The target is a YtkA-like protein from Bacilli, possibly a single domain of a larger chain. Its site consists mainly of strands and adjoining loops, rich in acidic side chains with histidines and nonpolar residues among them.

Target sequence: MFKKRNLALLLGSVLLLAACNGDEETEESDEHQGHDQDHDSSEVAMLEVEIDMPDTATAGESIEIGAHVTYDGEDETEADQVEFEIKLDDESLDSIVAEHTEDGNYVIEYTFEDTGEYEVIAHTDAHSLHTMPNQTITVED

Starting antibody Fv: VH: EVQLVESGGGLIQPGGSLRLSCVVSGFPVNKYGISWIRQAPGKGLEWVSVIMLSGRIFYADSVKGRFTISRDSSQNTLYLQMNSLRAEDTAVYYCARVSYGFRAWGQGTLVTVSS VL: DIQMTQSPSPLSASVGDRVTITCQASQDISEYLNWYQQKPGKAPKLLIHDASTLHAGVPSRFSGSGSGTDFTFTISSLQPEDIATYYCQQYDGLPATFGGGTKVEIK

Structure prediction before any mutation:
């Protein structure tokens, strides 16, 4: 489920960068080229991120935590950075940059050491936009 | 043991050029976004440029066309090539790892642009 | 660009005082705001991210709150080692922008 801020973030970020003829100069090191500027100017483009992880996990067990990233309804395979933040009781315990696997999915493997109710946040930068949906997971013995 | 160490600062005349280096240890330079932030003496912090994990590059308006950010994975080093320097570019230049804002910072290197 | 207006600057207080610093964004930035501490001659150090999340190892006398456009940073009981300049910074969009800073001094 997306937070209400995804909608506000999309409007604010698009206005700032796209309207100001943002300088999206490509990197010189031959990492990759090209701007994904193939969007209809009459539509509000949305960066959407859906966290894919179980509702529960066992302490000490490694699980897969994923984020599916789409932009304007299409899989986003070239997000600028996807980083998972792991929180417990408002305390940030870990922050892990994910790697793209396929079809707009960005994945880490993670082991929760202690029981509790954790918040997982997928910080995503793409198309000069930032969004950070969250989802909770209950870790049990 | 994440560490970033800037170097290459110095005194230069207006119109001159300098290249700053940021040697990174504890993580691969091409696996995280890394940014340059500067601070004029006695002034606040100003973002300068970033190269994201994707390789996509962004610049502050004040430096576009004059500064070029790059990285060299074989030396685990980030660079800032600064051309056509102006007095207002006088600052301590920090490099920092991108993580929803800036987390690990180097110690900074001073660039002074003066006649 | 998202402008960040920070106040007060400067600020003098006594040891043990509650110190409050505010930061206002020129548009809704949700909770995408960090607070940094910078001591003279040193690089900035992250204290709080996501407006209210305390960074690991940061003393509990530091706190943050707010959402949207208005944010507050609080030191519940000022200590001598808290003499520093404090900056807010938004990460909702590029360019990343900082508040002007608040220099906190012990009187």

Antibody residues are marked heavy or light and numbered sequentially along each chain; all others belong to the target. Every structure here, and every verdict on binding, comes from computation rather than experiment. Each round mutates the parent sequence, the best design so far.

Problem 1. What does light Tyr32Thr, in CDR-L1, do to binding?

Solution. It is predicted to strengthen binding. Tyrosine lies against Arg5, His130 and Met132, whereas threonine keeps only Met132. The antibody shifts, and light Asp92 gains a backbone-to-backbone hydrogen bond with His130. Removing the ring may let the light chain settle against this strand. The mutation joins the parent sequence.

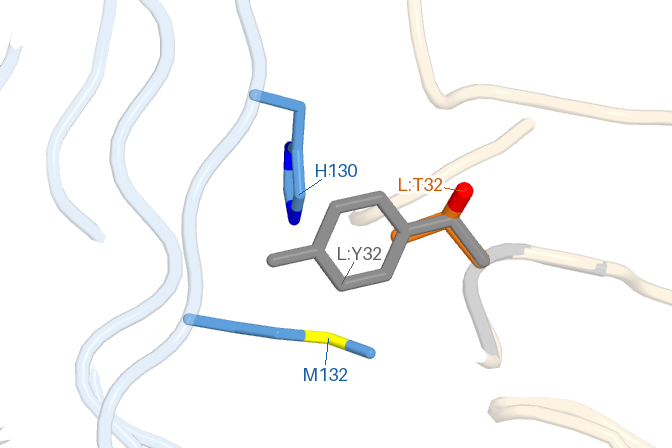
Light Tyr32Thr beside His130 and Met132, with the old side chain gray, the new one orange and target residues blue. Only one of the repeated predictions is pictured each time, with dashes for its possible hydrogen bonds; the text counts only contacts that most of the models share.

Problem 2. How does light Asp50Asn, in CDR-L2, fare?

Solution. Computed binding is about unchanged. Asparagine removes a negative charge near Glu85 and still rests on Met132, while the pose shifts. Relieving that repulsion brings no evident net benefit, so the parent sequence keeps aspartate.

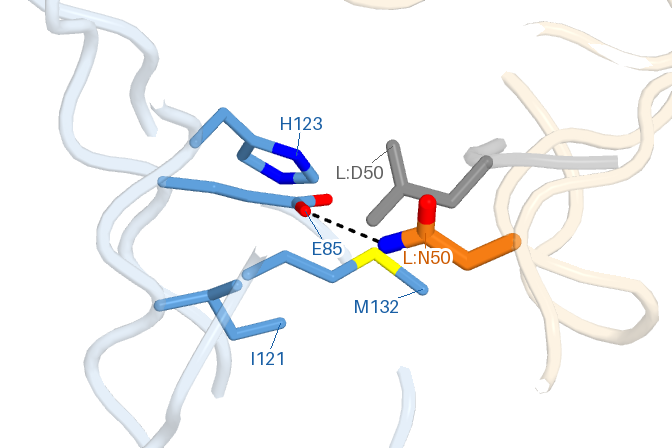
Light Asp50Asn with Glu85, Ile121, His123 and Met132.

Problem 3. What follows from heavy Ser99Arg, in CDR-H3?

Solution. The variant comes out far behind in the prediction. Serine's hydrogen bond to Glu83 becomes a salt bridge, but the antibody moves. Heavy Tyr32 leaves Val97, and heavy Gly33 and Val98 lose their backbone hydrogen bonds to Gln81. Arginine probably needs too much room, despite its complementary charge. Serine stays.

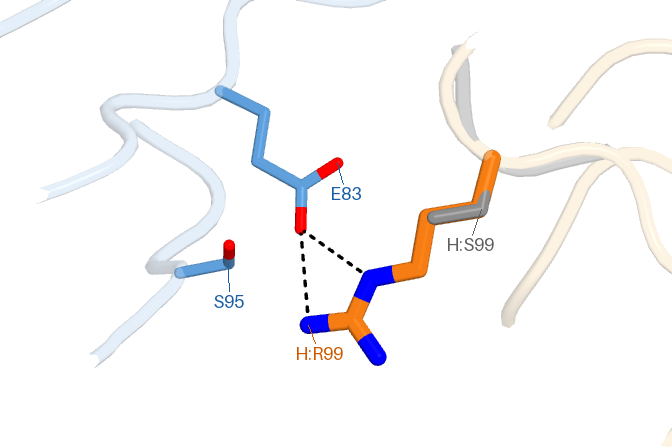
Heavy Ser99Arg near Glu83 and Ser95.

Problem 4. What is the effect of heavy Val98Glu, also in CDR-H3?

Solution. Computed binding goes down. Valine's backbone hydrogen-bonds to Gln81, but glutamate only grazes that residue, and in the shifted pose heavy Leu53 loses its packing there too. A longer, negative side chain may unsettle the loop beside this acidic surface. The mutation is dropped.

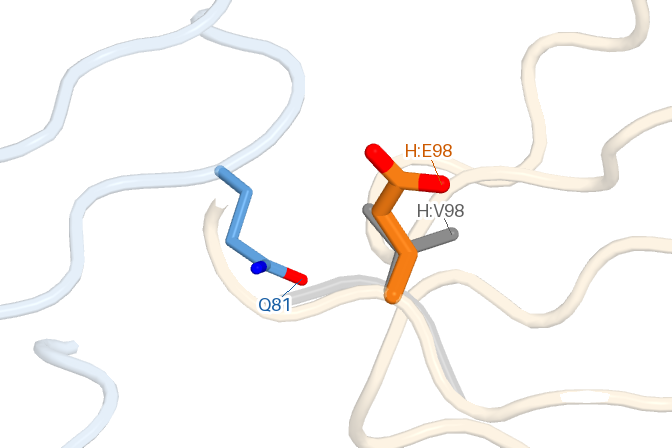
Heavy Val98Glu beside Gln81.

Problem 5. How do heavy Val98Thr and Tyr100Ser perform together in CDR-H3?

Solution. The pair is predicted to weaken binding greatly, and no reliable pose emerges. In the parent sequence, heavy Val98 bonds to Gln81, while heavy Tyr100 covers Glu83, Glu85 and His123 and hydrogen-bonds to Ser95. Serine could hardly span that surface, but the two mutations' effects cannot be separated. Neither is kept.

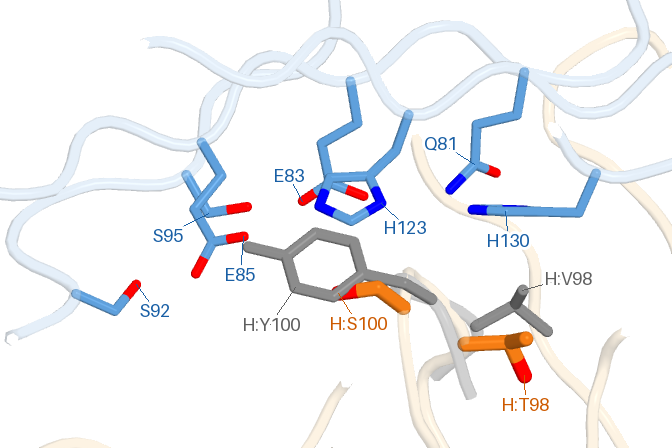
Heavy Val98Thr and Tyr100Ser, with target residues including Gln81, Glu83, Glu85 and His123.

Problem 6. What happens with light Gln27Pro in CDR-L1 and light Gly93Ala in CDR-L3?

Solution. This variant comes out ahead in the prediction. Light position 27 makes no lasting target contact before or after. Light Gly93 brushes Ser128, and alanine brushes Leu129 as well. Elsewhere, light Asp50 gains a salt bridge with Lys87. Proline and alanine both restrict backbone motion and may steady their loops, though neither can be credited alone. Both enter the parent sequence.

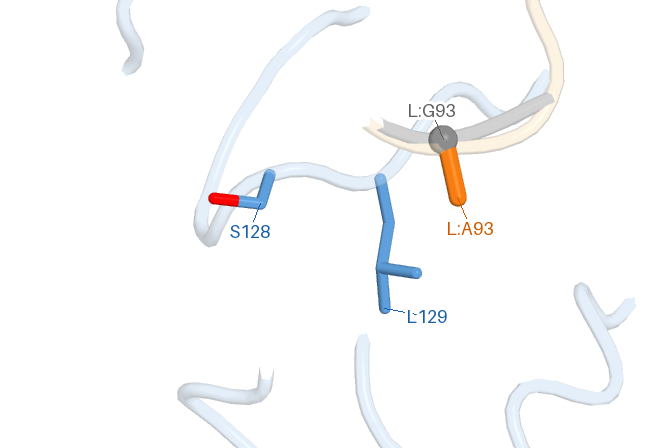
Light Gly93Ala next to Ser128 and Leu129.

Problem 7. Where do heavy Leu53Val in CDR-H2 and heavy Tyr100Phe in CDR-H3 leave the design?

Solution. Together they are predicted to weaken binding. Valine preserves leucine's backbone hydrogen bond with Asp80 and its packing on Gln81. Phenylalanine covers the same residues as tyrosine but lacks the hydroxyl that bonds to Ser95. Light Asp50 also trades its Lys87 salt bridge for contact with Met132. This round alone cannot assign blame, and the pair is discarded.

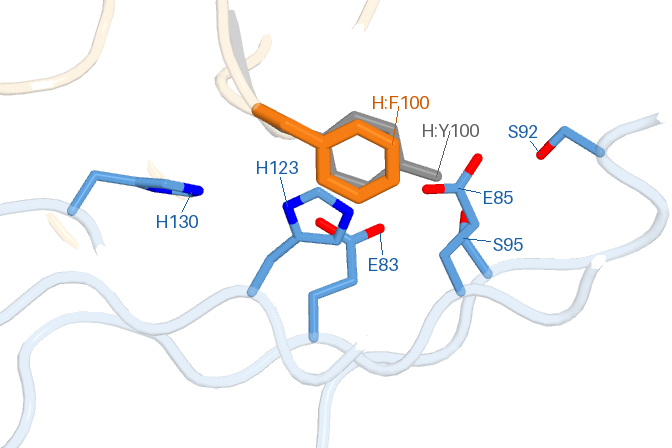
Heavy Tyr100Phe among Glu83, Glu85, Ser95 and His123.

Problem 8. What does heavy Leu53Val do by itself?

Solution. Computed binding falls sharply, with no dependable pose. Leucine's reach toward Gln81 may matter, or valine's branching close to the backbone may disfavor the loop shape that meets Asp80. The previous pair did less badly, so heavy Tyr100Phe may partly compensate, although the contacts do not show how. Leucine remains.

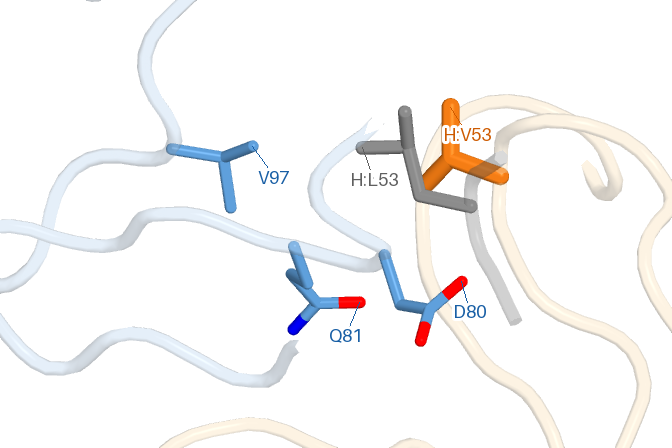
Heavy Leu53Val with Asp80, Gln81 and Val97.

Problem 9. What comes of heavy Tyr32Ser in CDR-H1 with heavy Arg103Lys in CDR-H3?

Solution. The prediction puts them far behind. Tyrosine packs against Val97, whereas serine merely skims Gln81. Arginine's faint contact with Ser95 disappears with lysine. As the pose shifts, light Asp50 leaves Lys87 for Met132, and light Thr32 loses Met132. Uncovering nonpolar Val97 is a plausible cost, but it is not isolated here. The parent sequence stands.

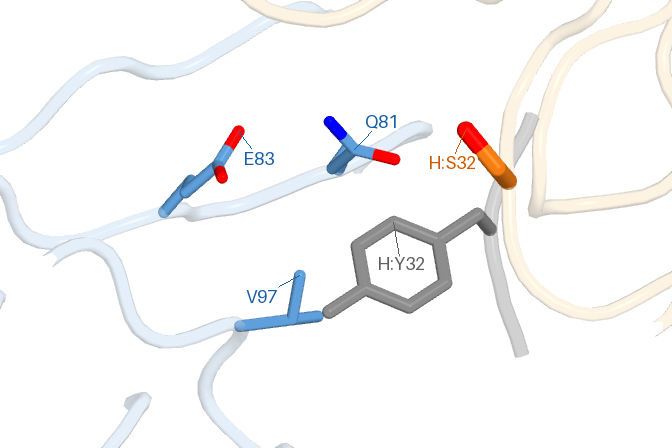
Heavy Tyr32Ser near Gln81, Glu83 and Val97.

Problem 10. How does light Thr32Phe, in CDR-L1, compare with the parent sequence?

Solution. It is predicted to weaken binding greatly. Phenylalanine adds His130 to threonine's Met132 contact, and heavy Tyr100 and light His49 gain contacts with Glu85. However, light Asp50 exchanges its Lys87 salt bridge for packing on Met132, and light Leu94 stops packing on Ser128. As with the original tyrosine, a ring here seems to hinder the seating of the light chain. Threonine is retained.

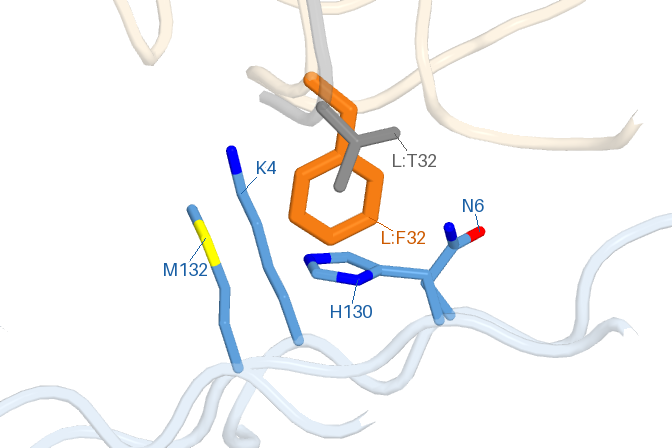
Light Thr32Phe with Lys4, Asn6, His130 and Met132.

Problem 11. What results from heavy Ser54Ala in CDR-H2 plus heavy Val98Ala in CDR-H3?

Solution. Computed binding drops steeply. The backbone hydrogen bonds to Asp80 and Gln81 survive, and heavy Ala54 still touches Asp80, but serine's side-chain bond to that carboxylate is gone. So is the salt bridge from light Asp50 to Lys87. The missing hydroxyl, the loss of valine's bulk, or both could be responsible. Neither mutation is adopted.

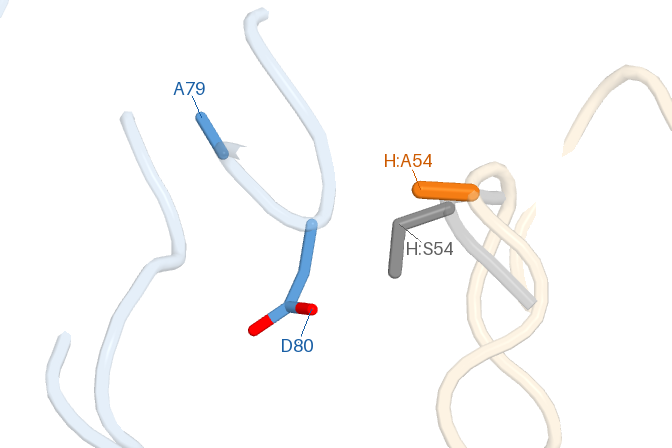
Heavy Ser54Ala beside Ala79 and Asp80.

Problem 12. How do heavy Tyr32Arg in CDR-H1 and heavy Phe58Ile in CDR-H2 fare?

Solution. They come out far behind in the prediction, without a trustworthy pose. In the parent sequence, tyrosine rests on Val97, and phenylalanine lightly touches Asp80 and Ser128. Arginine, like serine earlier, may be a poor replacement for a ring against valine, but each comes with another mutation. Both changes are set aside.

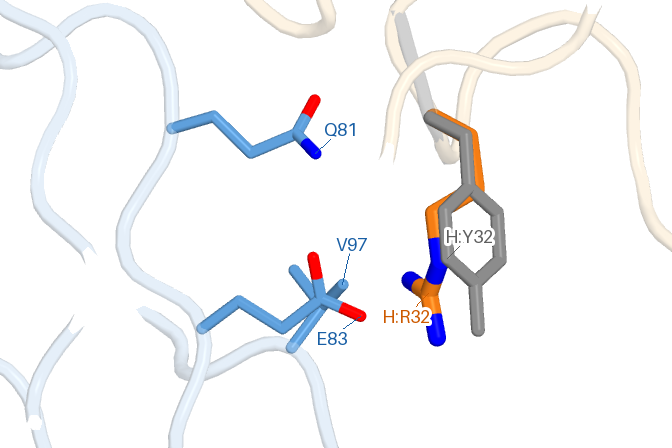
Heavy Tyr32Arg with Gln81, Glu83 and Val97.

Problem 13. What happens when light Thr32Phe in CDR-L1 accompanies light Thr53Phe in CDR-L2?

Solution. Predicted binding is much weaker. Light Phe32 again reaches His130 and Met132, with the same losses at light Asp50 and Leu94. Light Phe53 still lies against Lys87 but cannot hydrogen-bond to it as threonine does, and light His49 loses its bond to Glu85. Light Thr32Phe already does badly alone, so the second mutation's cost is unclear. Both threonines stay.

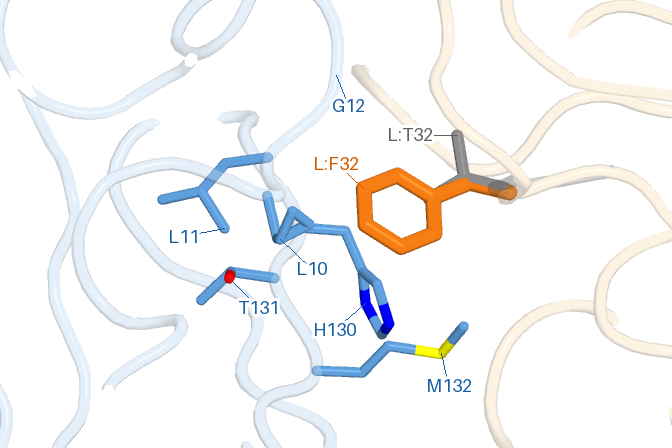
Light Thr32Phe with target residues including His130, Thr131 and Met132.

Problem 14. What is the effect of heavy Phe58Leu, in CDR-H2?

Solution. Computed binding declines. Phenylalanine only grazes Asp80 and Ser128, and leucine still grazes Ser128. The clearer change is at heavy Arg56, which loses both its salt bridge with Glu78 and its hydrogen bond to that residue's backbone. The ring may help position this arginine, and it is kept.

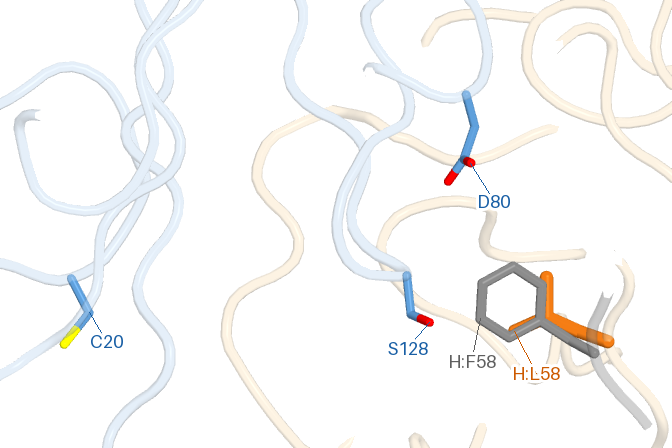
Heavy Phe58Leu with Cys20, Asp80 and Ser128.

The best design is the parent sequence from round 6, carrying light Gln27Pro, Tyr32Thr and Gly93Ala. It comes out far ahead of the start in the prediction, with moderate confidence in the modelled interface.

Final sequence: VH: EVQLVESGGGLIQPGGSLRLSCVVSGFPVNKYGISWIRQAPGKGLEWVSVIMLSGRIFYADSVKGRFTISRDSSQNTLYLQMNSLRAEDTAVYYCARVSYGFRAWGQGTLVTVSS VL: DIQMTQSPSPLSASVGDRVTITCQASPDISETLNWYQQKPGKAPKLLIHDASTLHAGVPSRFSGSGSGTDFTFTISSLQPEDIATYYCQQYDALPATFGGGTKVEIK

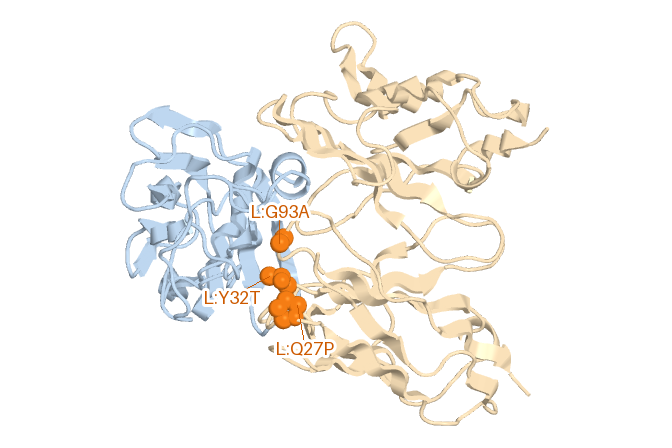
The final complex, with the target pale blue, the antibody pale orange and side chains that differ from the start as orange spheres.

The predictions favor a heavy chain fitted closely to Glu78, Asp80, Gln81 and Glu83. That means leucine at heavy 53, arginine at 56 with phenylalanine nearby at 58, valine at 98 and a small hydrogen-bonding serine at 99. On less direct evidence, they favor a hydroxyl at heavy 54 for Asp80, and aromatic rings at heavy 32 over Val97 and heavy 100 over Glu83, Glu85 and His123.

On the light chain, they favor compact threonine at 32 against Met132, with CDR-L3 backbone bonds to Ser128 and His130. Proline at light 27 and alanine at 93 are supported only as a pair. Light Asp50 and Thr53 offer polar partners for Lys87, and the Asp50 salt bridge vanishes in several variants predicted to bind less well.

The changes to avoid are a ring at light 32, valine at heavy 53, glutamate at heavy 98 and arginine at heavy 99. In these models, an added contact is of little value when it displaces the hydrogen bonds and packing around it.